# Substitutions in a minibinder against ribosomal protein uL22

A phenylalanine at the end of a helix marked the centre of the site studied on the target, large ribosomal subunit protein uL22. A 93-residue minibinder directed at this site was varied stepwise, with each variant made from the best design so far, termed the working design. All structures and binding outcomes came from computational prediction, and none was measured.

Target sequence: METIAKHRYARTSAQKARLVADLIRGKKVAQALEILTFTNKKAAALVKKVLESAIANAEHNDGADIDDLKVAKIFVDEGPSMKRVMPRAKGRADRILKRTSHITVVVSDR

Starting binder sequence: PEEYEFESEEEMREFVEILIILGYMNKEDLLELPESDEINEMIEELDEIIEILKDPNITMKEFRKIKKRYKKLMKRVNKWYDENPEYDYEDDD

Predicted structure:
């Protein structure tokens, strides 16, 4: 069985979210969750939130045993970006592009 | 407390490699932040953790200890982001 969760407009770059996704793809969900605790909040907490939602859906709706679940699929798509002006400590204002991404996690007991 | 228990030395070594990769990513992120004593201390702690993880002879017991130390560091980093939310976004430019 497969259970999906998505988080759209995650406030992280697709590049860093994909690095995290690559590290957890195919792992048992318990191992994936532990890996995510070693990543800073920007990349990991959003991926972790999506993974936790997929696990909860699988457990609640389908009666899945968490010990049998693996990260079957995970993808990160680029979302819209927004411009921000951020003061830098070096005394200049930077124009920065705040990127978002869409994070999809599929868990399965196969 | 529930934590993932490794069944083999090979499984532990795979996780060590993952943590090293994450360590370099986390360091790169910290280096982009405004310099301060707290940021510098976190970078120094991360450098020490990475060096310990890179020891090819690391034992399971040593690995468990360094994992706890690494988790503490990540909590400290996340607290910094909570206190400085303007830096919570990534720039890829």

In the starting model, binder helices 1 and 3 enclosed the phenylalanine, target Phe38. Helix 1 also covered target Leu19, Leu23 and Ile35, while lysines on helix 3 paired with target Glu34. The binder's N-terminal loop lay along target Ala30 and Gln31, and its acidic C-terminal tail reached a group of basic target residues.

## Tyr87→Trp

Binder Tyr87, in the tail, only grazed target Lys42. According to the model, replacing it with tryptophan probably did not alter affinity. The larger ring made the same marginal contact, so its extra surface apparently went unused. Tyr87 was retained.

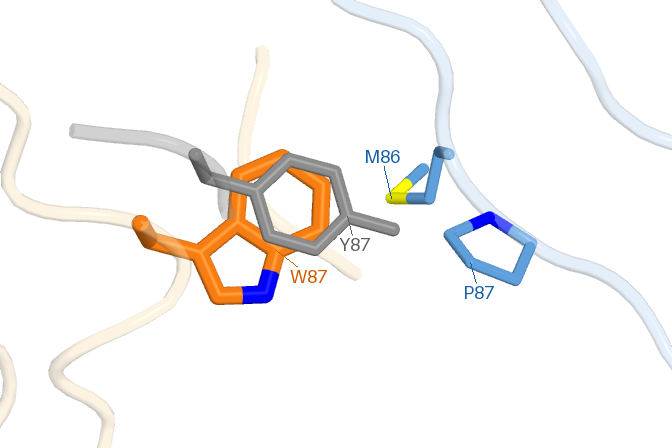
Tyr87→Trp near target Met86 and Pro87, with the old side chain in gray, the new one in orange and target residues in blue. Only one of the repeated predictions is pictured each time, with dashes for its possible hydrogen bonds; the description keeps to bonds found in a majority of the models.

## Phe6→Pro + Phe15→Tyr

Binder Phe6, in the N-terminal loop, had no persistent target contact, whereas Phe15 on helix 1 rested against target Glu34, Ile35 and Phe38. Together, the substitutions appeared to improve predicted binding, and this variant became the working design.

Tyr15 lay against target Gln31, Glu34 and Ile35 and formed a hydrogen bond to Glu34, while Pro6 stayed off the target. Binder Lys67 and Lys71 also gained packing against Glu34, and binder Tyr4 reached target Lys28. Tyrosine plausibly suited this boundary between nonpolar and charged surface, but neither substitution was tested alone, so the credit could not be divided.

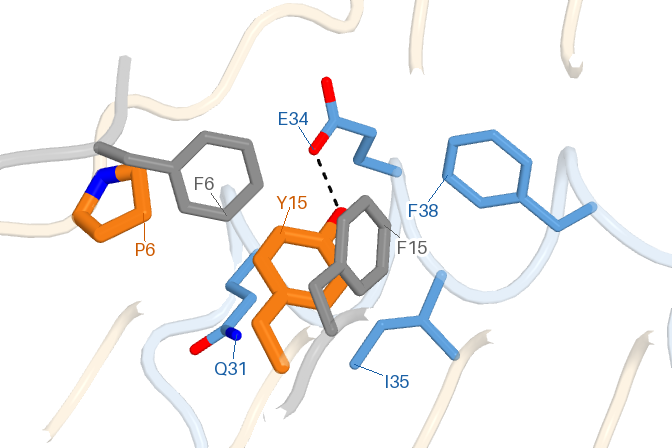
Phe6→Pro + Phe15→Tyr, with target Gln31, Glu34, Ile35 and Phe38.

## Asp93→Asn

Asp93, the binder's C-terminal residue, made only a glancing contact with target Arg99. The prediction placed the asparagine variant level with the working design. Asn93 had no lasting partner, suggesting that the side-chain charge had contributed little. The substitution was not kept.

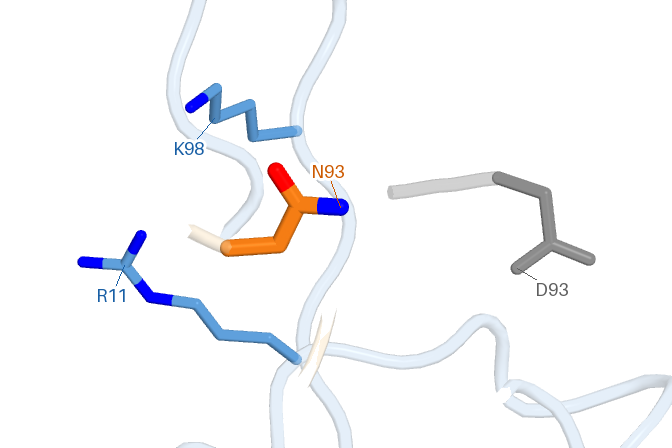
Asp93→Asn near target Arg11 and Lys98, with the previous binder superposed on the new pose.

## Leu19→Arg

Binder Leu19, on helix 1, packed against target Phe38. In the model, arginine here probably lowered affinity by a large margin. No reliable bound arrangement emerged, so new contacts could not be assigned. A long, charged side chain was presumably a poor replacement for leucine's close fit against the ring, and Leu19 stayed.

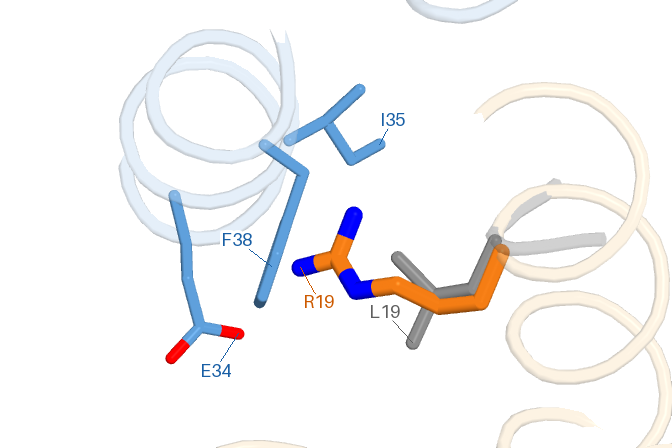
Leu19→Arg superposed on the earlier pose, with target Glu34, Ile35 and Phe38.

## Glu7→Asp

Binder Glu7, in the N-terminal loop, formed a salt bridge with target Lys28. Shortening it to aspartate appeared to have no effect on predicted binding. Asp7 preserved the bridge, suggesting that the loop could accommodate either length of acid. The working design kept Glu7.

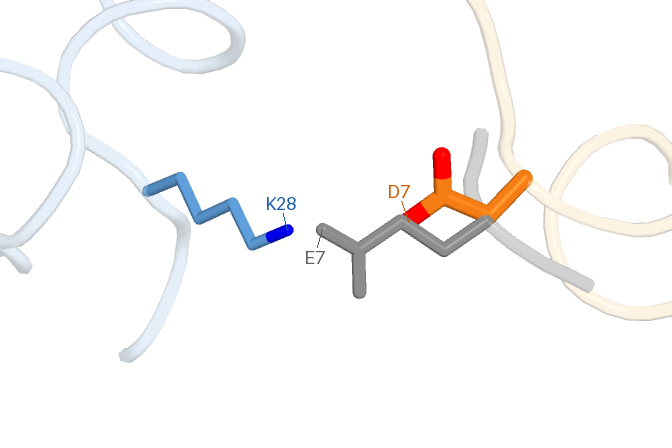
Glu7→Asp beside target Lys28.

## Leu19→Ile + Asp92→Glu

Binder Leu19 lay against target Phe38, and Asp92 in the tail only brushed target Arg99. The computed ranking put the double variant far below the working design, and it was discarded.

The binder could not be placed with confidence. Isoleucine branches closer to the backbone than leucine and may have disturbed the fit around Phe38, which would mean that hydrophobicity alone was insufficient. A contribution from Glu92 could not be excluded.

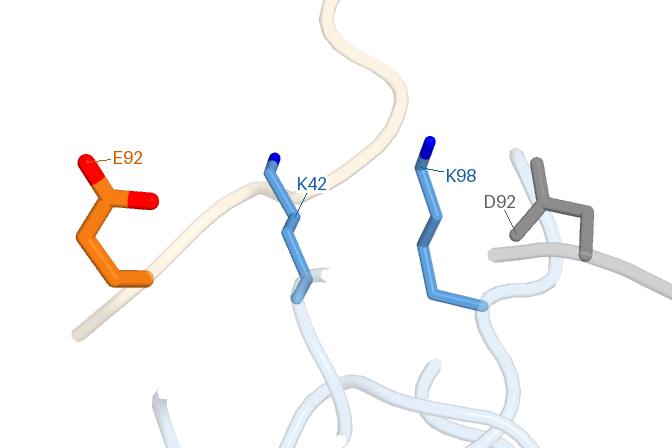
Asp92→Glu superposed on the earlier pose, with target Lys42 and Lys98.

## Glu90→Asp

In the working design, binder tail residue Glu90 lay against target Arg11 and formed a salt bridge with it. The model indicated that aspartate probably left affinity unchanged. Asp90 instead touched target Lys42, consistent with a mobile tail that had several comparable resting places. It was not carried forward.

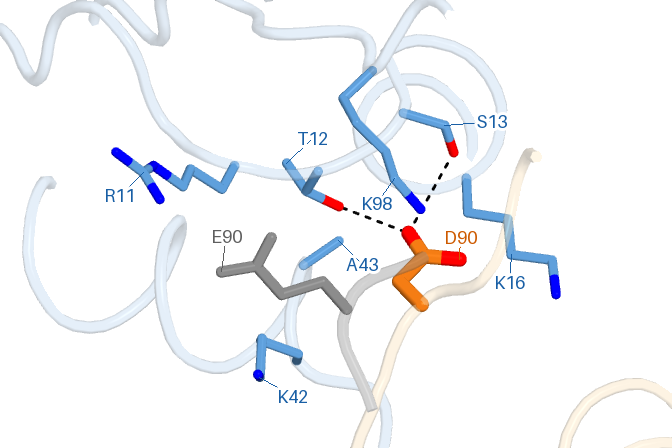
Glu90→Asp among target residues including Arg11, Lys16, Lys42 and Lys98.

## Lys71→Asn

Binder Lys71, on helix 3, packed against target Glu34 and Phe38 and made a salt bridge with Glu34. Asparagine appeared to impair predicted binding severely and was rejected.

Asn71 only skimmed target Thr37 and Phe38. Lysine had probably served two purposes, covering the ring with its methylene groups and pairing with the acid through its amine. The short, neutral amide could reproduce neither.

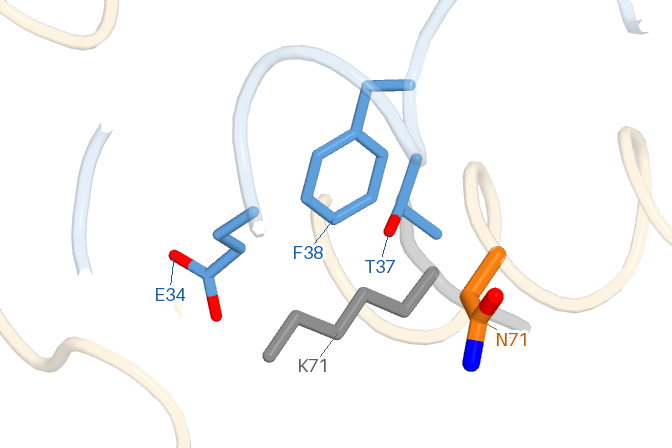
Lys71→Asn with target Glu34, Thr37 and Phe38.

## Tyr4→Ser

Binder Tyr4, in the N-terminal loop, spread across target Lys28, Ala30, Gln31 and Glu34, with a backbone hydrogen bond to Glu34. The prediction placed the serine variant below the working design, so Tyr4 was retained.

Ser4 kept only a faint contact with Glu34, and the salt bridge from binder Glu7 to target Lys28 disappeared. The ring seemed both to cover target surface and to position the neighbouring loop.

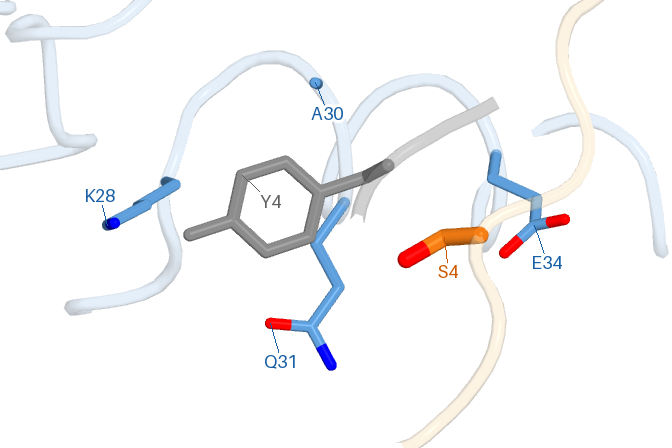
Tyr4→Ser with target Lys28, Ala30, Gln31 and Glu34.

## Tyr70→Arg

Binder Tyr70, on helix 3, sat against target Phe38. Per the model, arginine probably reduced affinity sharply, and it was not adopted. The complex was too uncertain for contacts to be read. The likely cost was the exchange of an aromatic partner for a charge within a nonpolar cluster.

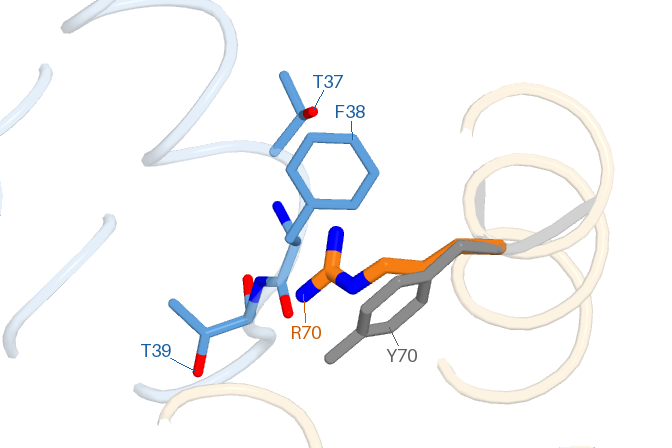
Tyr70→Arg superposed on the earlier pose, with target Thr37, Phe38 and Thr39.

## Tyr70→Glu

The same neighbour of target Phe38, binder Tyr70, was next changed to glutamate. This appeared to weaken predicted binding greatly, and again no dependable pose was obtained. Because both signs of charge fared badly, the position probably required nonpolar packing. The working design was unchanged.

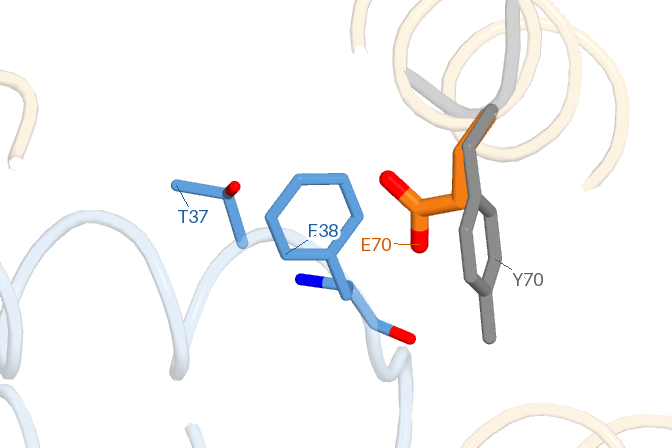
Tyr70→Glu superposed on the earlier pose, with target Thr37 and Phe38.

## Glu2→Pro

Binder Glu2, near the N terminus, scarcely contacted target Glu34. The proline variant was computed to rank above the working design and replaced it.

Pro2 settled against target Leu33, Glu34 and Thr37. Elsewhere, binder Leu22 gained contact with target Thr39, and binder Glu90 formed a hydrogen bond to target Thr12. The benefit may have come from added packing on the target helix, from removing an acid near Glu34, or from both.

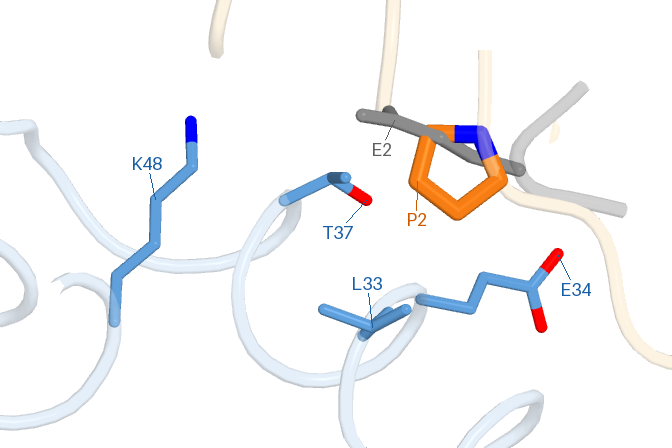
Glu2→Pro with target Leu33, Glu34, Thr37 and Lys48.

## Met74→Asp

Binder Met74, on helix 3, extended over target Phe38, Thr39 and Asn40. According to the model, aspartate probably caused a large loss of affinity, and Met74 was kept.

Asp74 reached only Phe38, and the hydrogen bond from binder Asp29 to target Asn40 was lost. A short carboxylate probably covered this patch poorly and was costly to withdraw from water beside the ring.

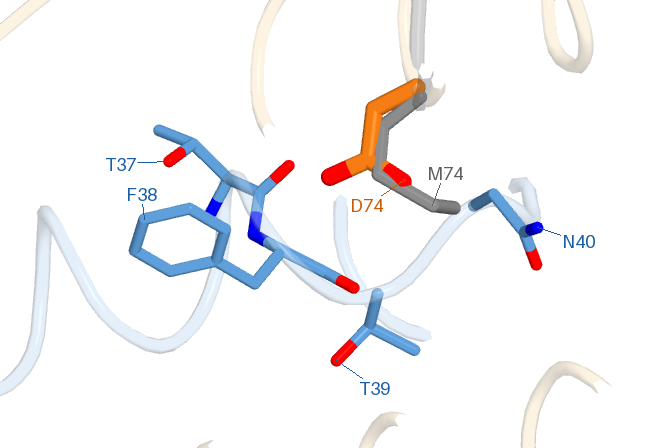
Met74→Asp near target Phe38, Thr39 and Asn40, with the previous binder superposed on the new pose.

## Met74→Phe

Binder Met74, still spanning target Phe38 to Asn40, was then replaced with phenylalanine. Predicted binding appeared unaffected. Phe74 covered the same target residues, suggesting that either large nonpolar side chain could serve. Binder Asp29 again lost its hydrogen bond to target Asn40, so that loss alone was unlikely to explain the aspartate result. Methionine remained in the working design.

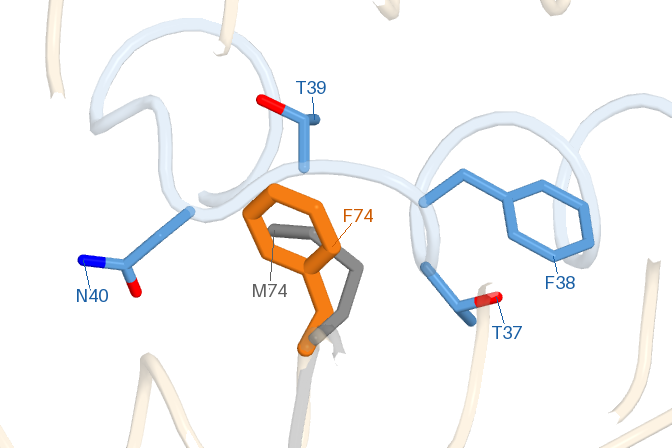
Met74→Phe near target Phe38, Thr39 and Asn40, with the previous binder superposed on the new pose.

## Leu22→Tyr

Binder Leu22, on helix 1, fitted between target Leu23, Phe38 and Thr39. The prediction put the tyrosine variant far below the working design, and it was dropped. It yielded no well-defined complex. The space was probably too confined for a larger, rigid ring bearing a hydroxyl group.

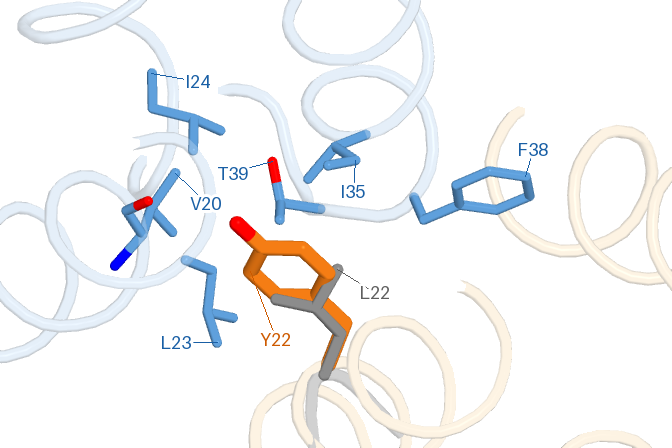
Leu22→Tyr superposed on the earlier pose, with target residues including Leu23, Ile35, Phe38 and Thr39.

## Met25→Tyr

Binder Met25, a turn further along helix 1, touched target Leu19 and Thr39. In the model, tyrosine probably made no difference to affinity, and it was not retained.

Tyr25 contacted target Leu19 and Lys41. Binder Asp29 switched its salt bridge from target Lys16 to Lys41, while binder Asn78 lost its hydrogen bond to the Lys41 backbone. This part of the interface seemed able to absorb a ring by trading contacts.

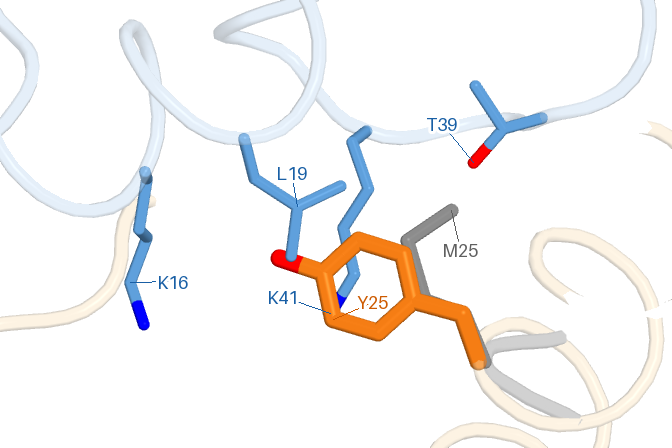
Met25→Tyr near target Lys16, Leu19, Thr39 and Lys41, with the previous binder superposed on the new pose.

## Pro2→Tyr + Glu90→Leu

Binder Pro2 rested on target Leu33, Glu34 and Thr37, and Glu90 in the tail was hydrogen-bonded to target Thr12. The pair of substitutions appeared to have no net effect on predicted binding, and neither was kept.

Tyr2 lay against target Leu33, Glu34 and Lys48 and formed a hydrogen bond to target Glu52, whereas Leu90 found no stable contact. Both changes may have been neutral, or a gain at one end may have offset a loss at the other.

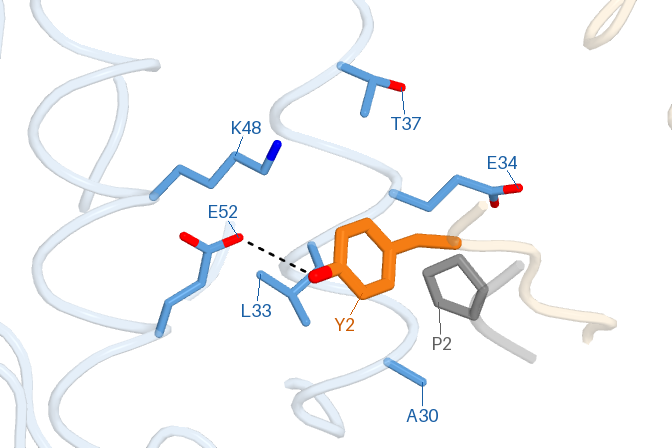
Pro2→Tyr with target residues including Leu33, Glu34, Lys48 and Glu52.

## Tyr70→Phe

This substitution removed the hydroxyl from binder Tyr70, the helix 3 residue adjoining target Phe38. The computed ranking placed the variant above the working design, and it was adopted.

Phe70 still packed against Phe38. Binder Met25 and Asp29 shifted to target Lys41, but similar shifts had accompanied neutral variants, so the contacts did not explain the gain. One possibility was that a wholly nonpolar ring was easier to bury, in keeping with the poor results for arginine and glutamate.

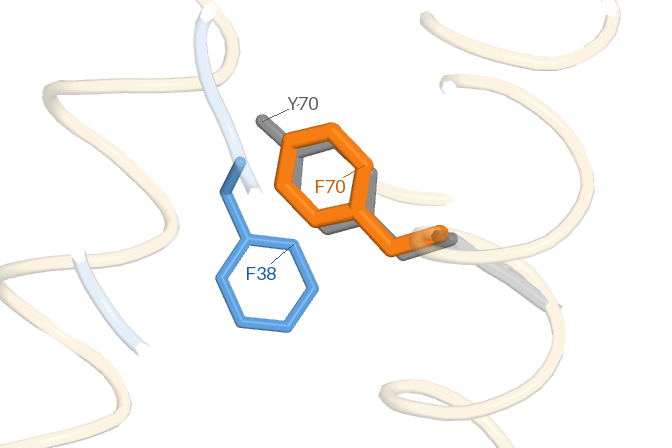
Tyr70→Phe beside target Phe38, with the previous binder superposed on the new pose.

## Glu2→Pro + Phe6→Pro + Phe15→Tyr + Tyr70→Phe

The best design overall carried these four substitutions. Its predicted binding was far better than that of the starting design, and its interface was modelled with confidence.

Final binder sequence: PPEYEPESEEEMREYVEILIILGYMNKEDLLELPESDEINEMIEELDEIIEILKDPNITMKEFRKIKKRFKKLMKRVNKWYDENPEYDYEDDD

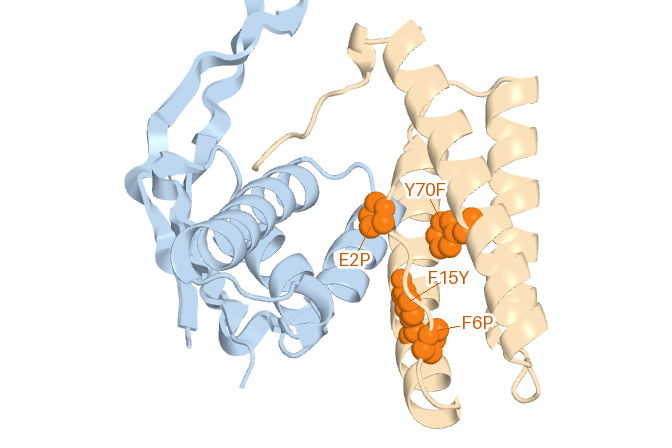
The final complex, with the target in pale blue, the binder in pale orange and side chains that differ from the start as orange spheres.

The predictions chiefly favoured a close-fitting, nonpolar enclosure for target Phe38. On the binder this meant leucine at positions 19 and 22, phenylalanine in preference to tyrosine at 70, and methionine or phenylalanine at 74. Binder Ile18, Ile21 and Met25 extended the packing over target Ile35, Leu23 and Leu19, respectively.

Around target Glu34, the favoured binder side chains combined packing with polar interactions: Lys67 and Lys71 supplied salt bridges while also touching Phe38, and Tyr15 supplied a hydrogen bond. The binder's N-terminal loop did best with a ring at position 4 and an uncharged residue able to pack at position 2. Either acid served at position 7, and the single substitutions in the tail made little difference.

The predictions argued against charged replacements at binder positions 19, 70 and 74, a bulky polar ring at 22, and short polar side chains at 4 and 71. Even isoleucine at 19 warranted caution, although it was tested only as part of a pair.